# Side-chain changes in a minibinder against a Flavobacteriaceae thioredoxin domain protein

The target is a thioredoxin domain-containing protein from Flavobacteriaceae. The site considered here spans helices and loops, and presents a mixture of basic, acidic and aromatic side chains.

Target sequence: MINKVLLLFLGFSLISGEVSDKEVSIENKNSVEILLGEFTQADLEKAPHSRWFTPAYENYKPKKEALKTIKKNIHDYEILMFMGTWCGDSRYEVPKFFKLLDEVNFDRKNLKNIAVNRAKKAPGDLDKEYKIHRVPTIIFMKDGKEVNRFVEYSIESLEEDIAKIVKGKKYTDPYSK

Starting minibinder, 63 residues: QSPLFARLDERDRSAFAAGGLAPLREMVEALITDPDDGDLDEADREENRERRELIERILRASQ

Here is the predicted structure of the unmutated complex.
């Protein structure tokens, strides 16, 4: 009995822990836990992330005209979002973004969410592939090609910026020069 | 108000220009400084504290 339990723990540790423990240990040494890698909205609805996620999600009231435009146009897109659970701007925008997706019933099979570390690095160099220098970054794609992106903060509001992006209007994020 | 506004990050100034004081109040709620947060280290909390305190001064001055 004890030997089987020990072998199972060692097996799990060897498969996932050898690589993950090094990075997790470095970043989580003081009981600080961030998400890293692919995640779902449900992951943010649990402690400790729910502490900031739930109030922002519940209190957000998107402008109705922008929401209507998003509902009409967003379903043709695939969306890739990069964020950091440590990042104030991500904590501000990401719950609002998930509420928008809930309000328009966006198919989550077309959404991928990637959590980055404090250096804004993602597993598999995804941050380099998509040129992620700031978070949150929300990339809107059609047929595997990027159409536009929301970067860090809104020019008007989150919902108005997204409405411009998804209906194909000219939109330039704050850092695109 | 003007001198405090000049100290804001571009992110916070843009939010104010678009939606007034309401987005700033919302940002304060996102800038958690509590050591029990679980997602933040001390450097994160210090950065949040500085940004939050500036915004809070602006909110008080704008009452």
């Amino acid at each position: 009995m004890i030997n089987k339990v020990l072998l199972l723990f060692l097996g799990f540790s060897l498969i996932s822990g050898e690589v993950s423990d090094k990075e997790v240990s470095i970043e989580n040494k003081n009981s600080v836990e961030i998400l890293l890698g692919e995640f779902t909205q449900a992951d943010l609805e649990k402690a400790p992330h729910s502490r900031w996620f739930t109030p922002a999600y519940e209190n957000y009231k998107p402008k109705k005209e922008a929401l209507k435009t998003i509902k009409k146009n967003i379903h043709d897109y695939e969306i890739l979002m990069f964020m950091g659970t440590w990042c104030g701007d991500s904590r501000y925008e990401v719950p609002k973004f998930f509420k928008l997706l809930d309000e328009v019933n966006f198919d989550r099979k077309n959404l991928k969410n990637i959590a980055v570390n404090r250096a804004k690095k993602a597993p598999g160099d995804l941050d380099k592939e998509y040129k992620i220098h700031r978070v949150p970054t929300i990339i809107f794609m059609k047929d595997g090609k990027e159409v536009n992106r929301f970067v860090e903060y809104s020019i008007e509001s989150l919902e108005e910026d997204i409405a411009k992006i998804v209906k194909g209007k000219k939109y330039t994020d704050p850092y695109s020069k | 108000q003007s001198p405090l506004f000049a100290r804001l990050d571009e992110r916070d100034r843009s939010a104010f220009a678009a939606g007034g004081l309401a987005p700033l109040r919302e940002m304060v709620e996102a800038l958690i400084t509590d050591p029990d947060d679980g997602d933040l280290d001390e450097a994160d909390r210090e950065e949040n504290r500085e940004r939050r305190e500036l915004i809070e001064r602006i909110l008080r001055a704008s009452q």

Every structure here is predicted, and every binding outcome is inferred from those structures rather than measured. Each round makes one change to the incumbent, the best design so far, and is judged against it.

## Round 1: E10M

Binder E10, in helix 2, only grazes target Y153. With methionine there, computed binding goes down. The model cannot place the variant reliably, and so marginal a starting contact does not explain the loss.

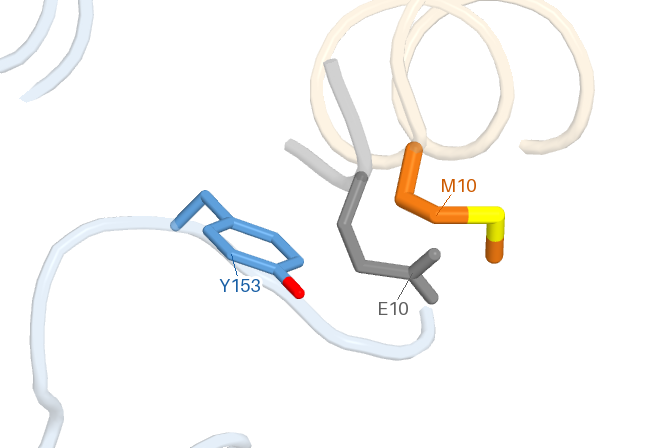
E10M beside target Y153, with the old side chain in gray, the new one in orange and target residues in blue. Throughout, dashed lines are the polar contacts of just the one model drawn; the description keeps to bonds found in a majority of the models.

## Round 2: R11L

Binder R11, in helix 2, forms salt bridges with target D89 and E152 and lies against both and Y153. Leucine makes predicted binding weaker. No dependable pose emerges, probably because a short, neutral side chain cannot pair with these acids.

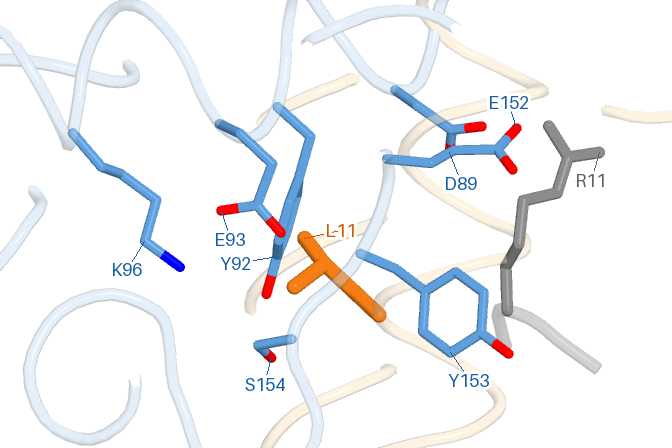
R11L laid onto the earlier design's pose, near target D89, E152 and Y153.

## Round 3: E10P

Proline replaces binder E10, at the fringe of target Y153. Computed binding goes up sharply, and the variant becomes the incumbent.

P10 hardly reaches Y153 either, but the binder shifts. Its I32 leaves target W52 for W86 and R91, and its L40 meets target R118. Binder R11 loses its packing against target D89, and binder E26 its hydrogen bond to target Y92. Since methionine also removed the charge, the benefit plausibly comes from proline's constraint on the backbone.

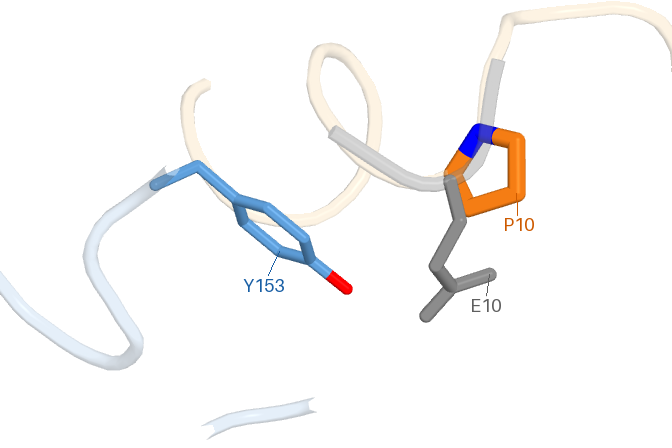
E10P beside target Y153.

## Round 4: R11L

Leucine is tried again in the new incumbent, where binder R11 still bridges target D89 and E152 and rests on Y153. Predicted binding is greatly reduced. The placement is again uncertain, suggesting that the shifted pose also depends on these charge pairs.

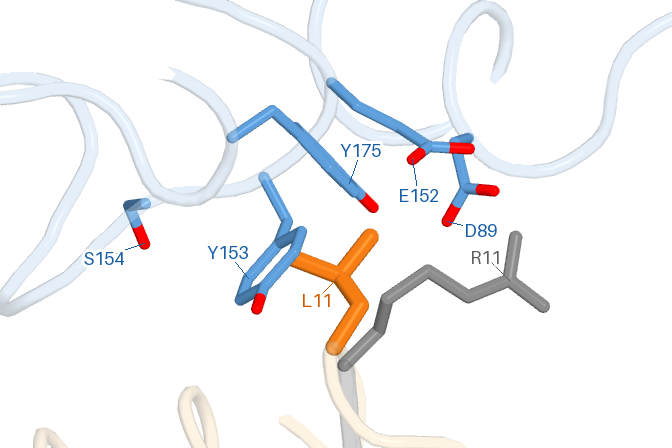
R11L overlaid on the earlier design's pose, with target D89, E152, Y153 and S154.

## Round 5: D44E

Binder D44, in helix 4, forms a salt bridge with target R118. Lengthening it to glutamate is expected to reduce affinity. E44 keeps the bridge and adds packing against R118, so the contacts do not account for the result.

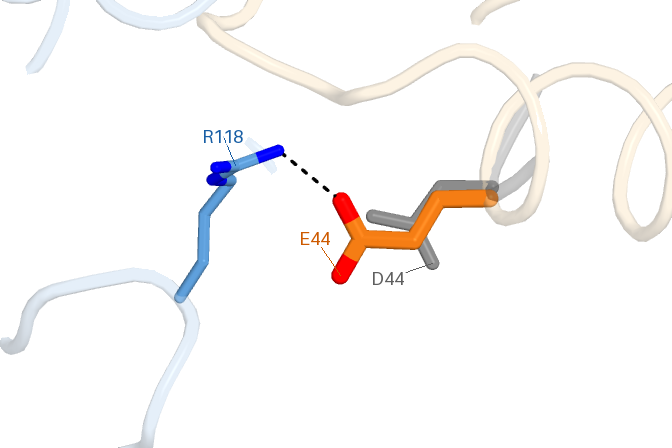
D44E beside target R118.

## Round 6: A18F

Binder A18, in helix 2, sits against target E156. The phenylalanine variant is far less likely to bind, by the model. It has no well-defined docking position, perhaps because the ring cannot fit where a methyl group did.

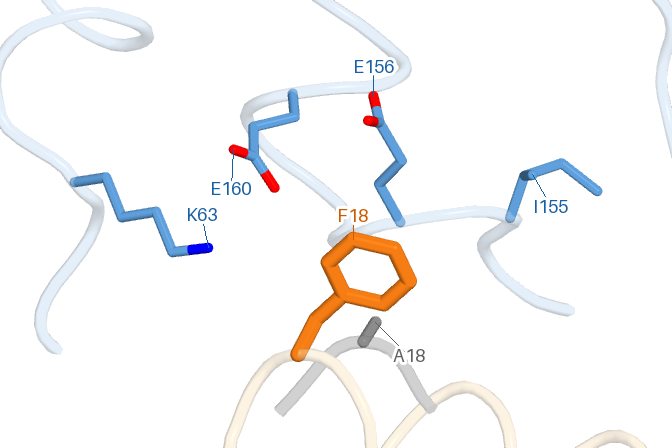
A18F among target K63, I155, E156 and E160.

## Round 7: P23I

Binder P23, in helix 3, brushes target Y92. With isoleucine, predicted binding is much weaker. The complex becomes uncertain, and the bulkier, branched side chain may disturb how this helix approaches the tyrosine.

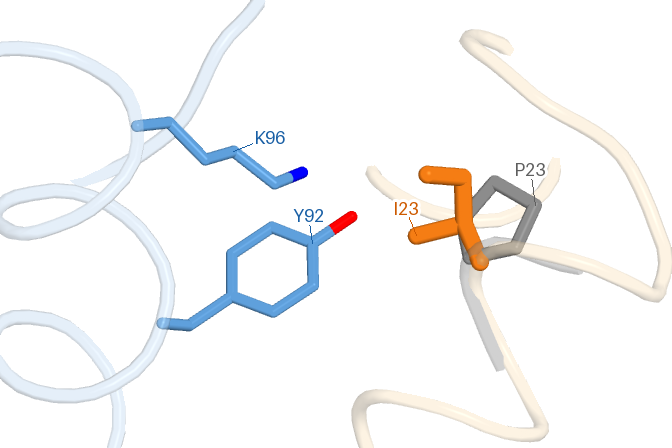
P23I laid onto the earlier design's pose, near target Y92 and K96.

## Round 8: M27F

Binder M27, also in helix 3, rests against target Y92. Computed binding goes down steeply with phenylalanine. The model settles on no trustworthy arrangement; flexible methionine presumably fits a space that a rigid ring cannot.

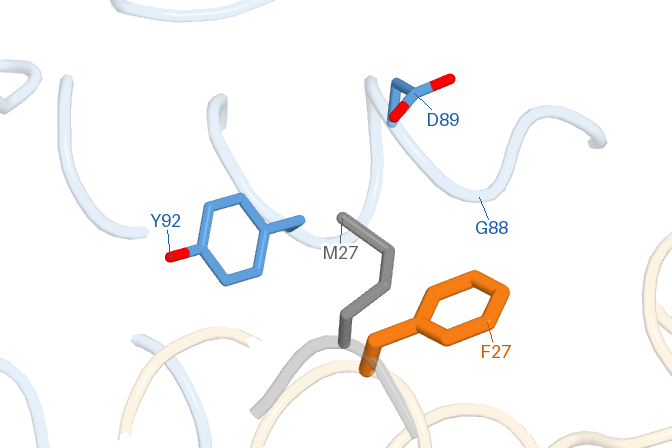
M27F overlaid on the earlier design's pose, with target G88, D89 and Y92.

## Round 9: I32S

Binder loop residue I32 lies against target W86 and R91. Serine greatly improves predicted binding and is carried forward with E10P.

S32 keeps only a faint contact with target R91. Elsewhere, binder E26 regains its hydrogen bond to target Y92, while target R51 gains a salt bridge from binder D34 and a backbone hydrogen bond with binder D36. A small polar residue may let the loop settle where its neighbours pair better.

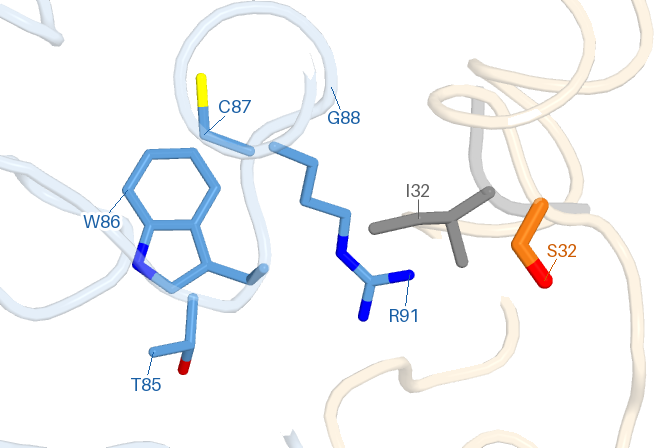
I32S near target T85, W86, G88 and R91.

## Round 10: D36E

Binder D36, in the same loop, hydrogen-bonds through its backbone to target R51. Predicted binding is essentially unchanged with glutamate, and the incumbent stays. The bond persists, as might be expected of a backbone contact, and binder D34 adds packing against target R51 to no evident benefit.

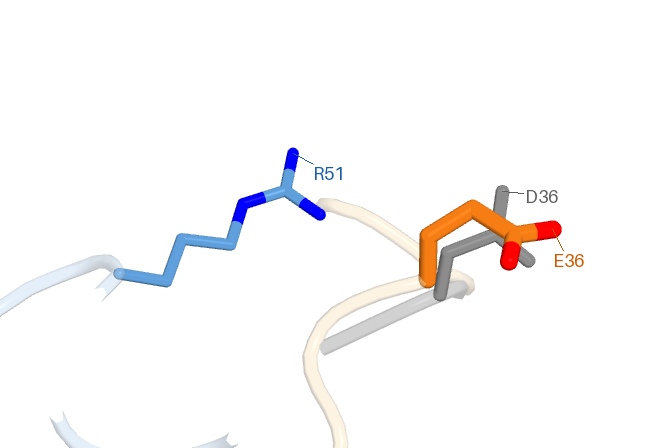
D36E beside target R51.

## Round 11: R51E

The binder's own R51, in helix 4, forms a salt bridge with target D89. Reversing its charge is expected to reduce affinity severely. The variant cannot be placed with confidence, consistent with attraction to D89 turning into repulsion.

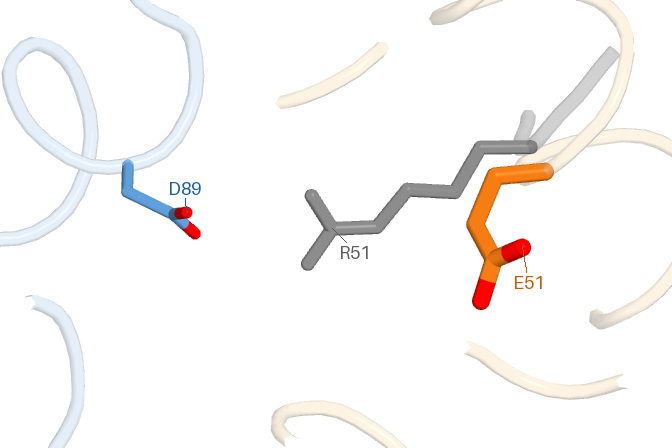
Binder change R51E beside target D89.

## Round 12: E26P

Binder E26, in helix 3, lies against and hydrogen-bonds to target Y92, and pairs with target K96. Proline leaves predicted binding far weaker.

The binder moves, bringing P26 against target A56 and N59. Helix 2 makes new contacts, but the binder's loop loses backbone hydrogen bonds to target R51 and E33. Proline cannot supply glutamate's polar interactions and probably distorts the helix too.

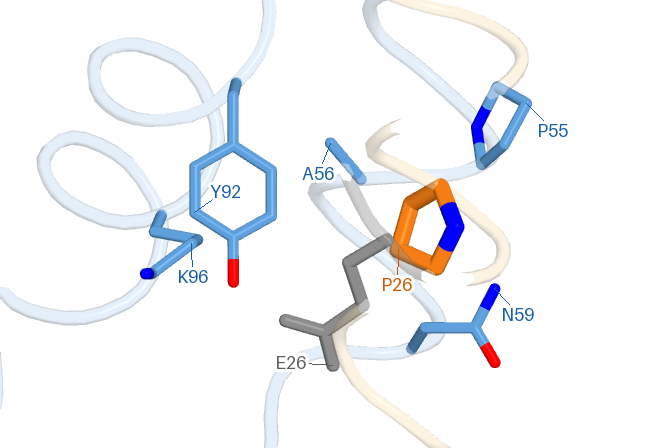
E26P with target A56, N59, Y92 and K96.

## Round 13: G38D

Binder loop residue G38 shares a backbone-to-backbone hydrogen bond with target E33. With aspartate, predicted binding is reduced. D38 touches target P48 but loses the hydrogen bond and brings its negative charge close to E33, a likely source of repulsion.

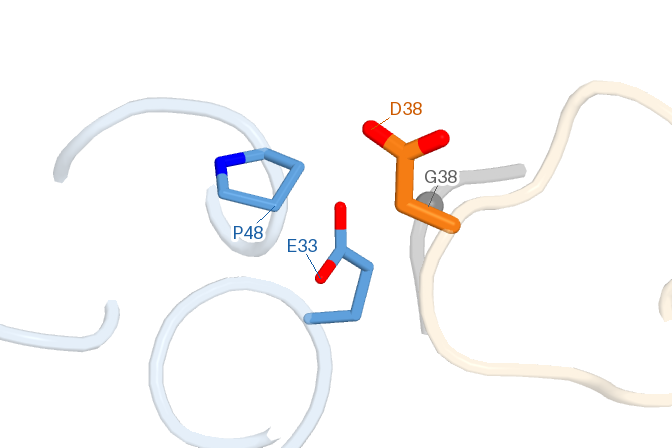
G38D near target E33 and P48.

## Round 14: L31Y

Binder loop residue L31 makes glancing contact with target G88. By the model, tyrosine makes the design much less likely to bind. Y31 presses against G88 and hydrogen-bonds to target D89, but binder E26 loses its salt bridge to target K96. Accommodating the ring may cost more than its contacts return.

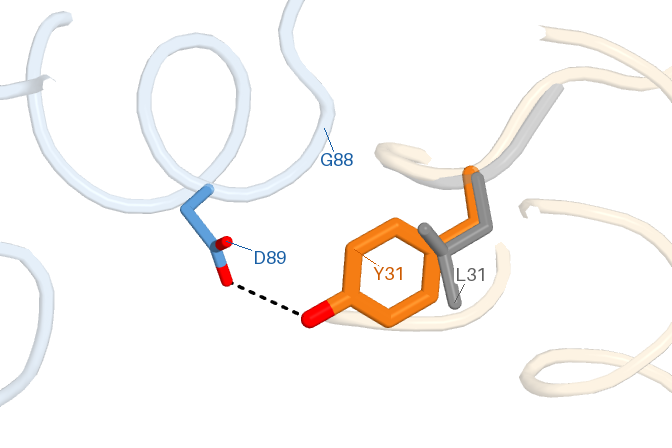
L31Y beside target G88 and D89.

## Round 15: P23G

Glycine replaces binder P23, which only skims target Y92. Predicted binding is stronger, and the change joins E10P+I32S in the incumbent.

G23 remains peripheral, but binder P10 now meets target Y153, binder A15 meets target Y92, and binder S14 adds a hydrogen bond to target S154. Binder A18 leaves target E156, and the hydrogen bonds from binder E26 and D36 to target Y92 and R51 lapse. Together with P23I, this suggests that less bulk here lets helix 2 seat better.

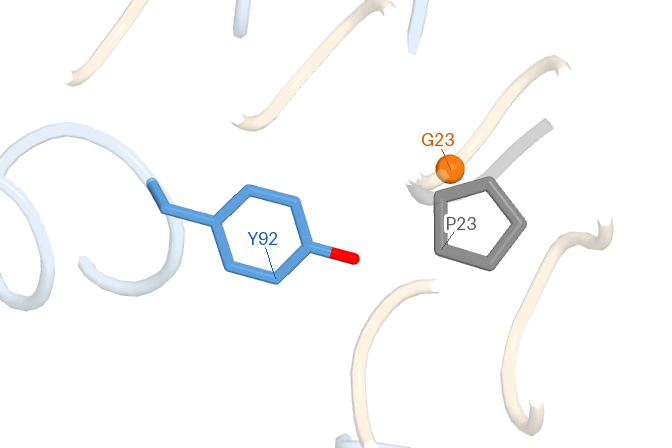
P23G beside target Y92.

## Round 16: R11E

Binder R11 still pairs with target D89 and E152 and lies along Y153. With glutamate, computed binding goes down heavily. No reliable complex is predicted. As with leucine, the salt bridges cannot form, and an acid facing acids probably adds repulsion.

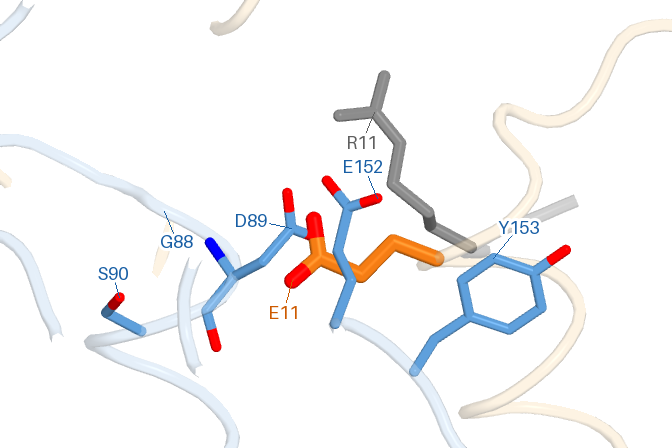
R11E laid onto the earlier design's pose, near target D89, E152 and Y153.

## Round 17: S14N

Binder S14, in helix 2, touches target Y153 and hydrogen-bonds to both the backbone and side chain of target S154. Asparagine is expected to reduce affinity substantially. N14 keeps these contacts except the bond to the S154 side chain, suggesting that serine's compact hydroxyl fits better than a longer amide.

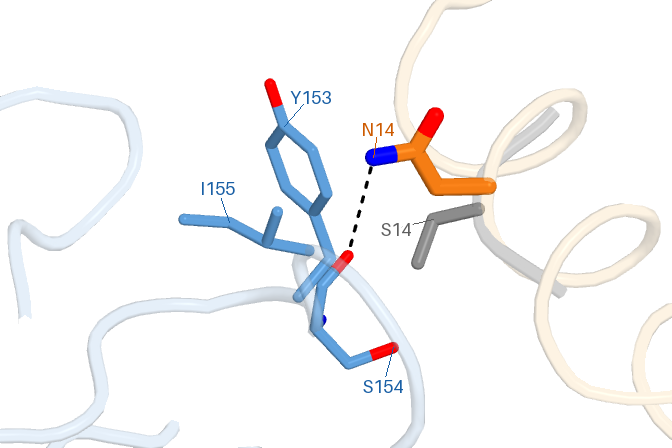
S14N with target Y153, S154 and I155.

## Round 18: D41W

Binder loop residue D41 lies against target R118 and forms a salt bridge with it. Tryptophan leaves predicted binding about the same and is not kept. W41 still contacts R118, and an aromatic face against arginine may offset the lost charge pair.

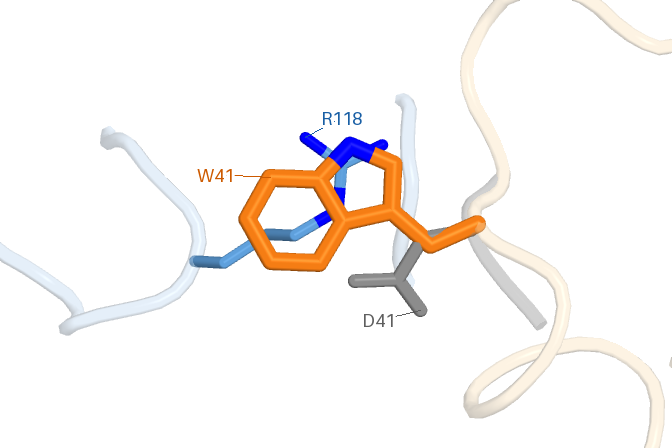
D41W beside target R118.

## Round 19: G38W

In the present incumbent, binder G38 only just reaches target V32. Computed binding holds level with tryptophan, so glycine stays. W38 lies against target I2, N30 and V32 without a net gain. Bulk appears tolerated, which points to charge as the trouble with G38D, although that was tested in an earlier incumbent.

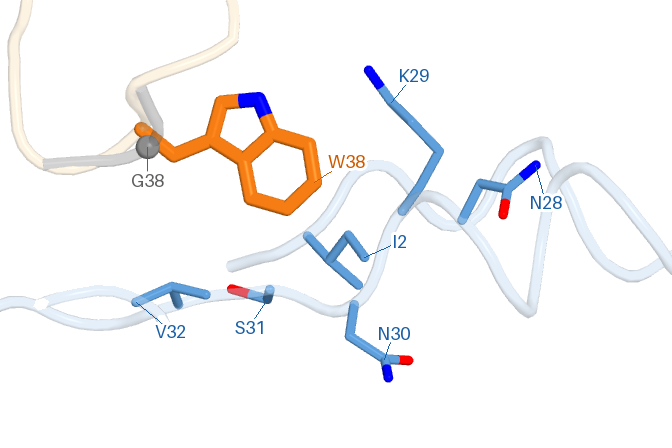
G38W near target I2, N30 and V32.

## What the target asks of a binder

The best design is that of round 15, E10P+P23G+I32S, with a confidently modelled interface and far stronger predicted binding than the start.

Final sequence: QSPLFARLDPRDRSAFAAGGLAGLREMVEALSTDPDDGDLDEADREENRERRELIERILRASQ

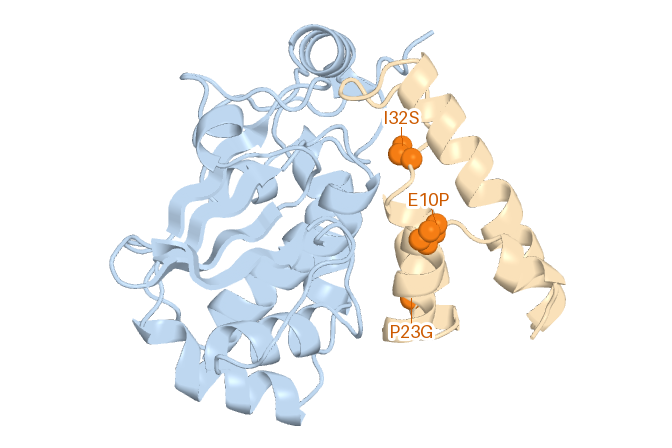
The whole final complex, with the target in pale blue, the binder in pale orange and side chains that differ from the start as orange spheres.

The predictions favor matching charge patch by patch. Binder R11 and R51 answer target D89, with R11 also reaching target E152, while binder E26 pairs with target K96. Binder D44 meets target R118 and is preferred to glutamate, whereas position 41 accepts aspartate or tryptophan. Binder D34 pairs with target R51, and binder D37 and D39 with target R91, though these positions were not varied.

Around target Y92 and the loop bearing Y153, the predictions favor small or adaptable binder side chains: serine at 14, alanine at 18 and methionine at 27. The gains come from proline at 10, glycine at 23 and serine at 32, which seem to act mainly by repositioning other residues.

The model disfavors removing the positive charge at binder position 11, acids at 11, 38 or 51, proline at 26, isoleucine at 23, and the aromatic rings tried at 18, 27 and 31. New contacts at a changed residue are a poor guide unless the rest of the interface is examined with them.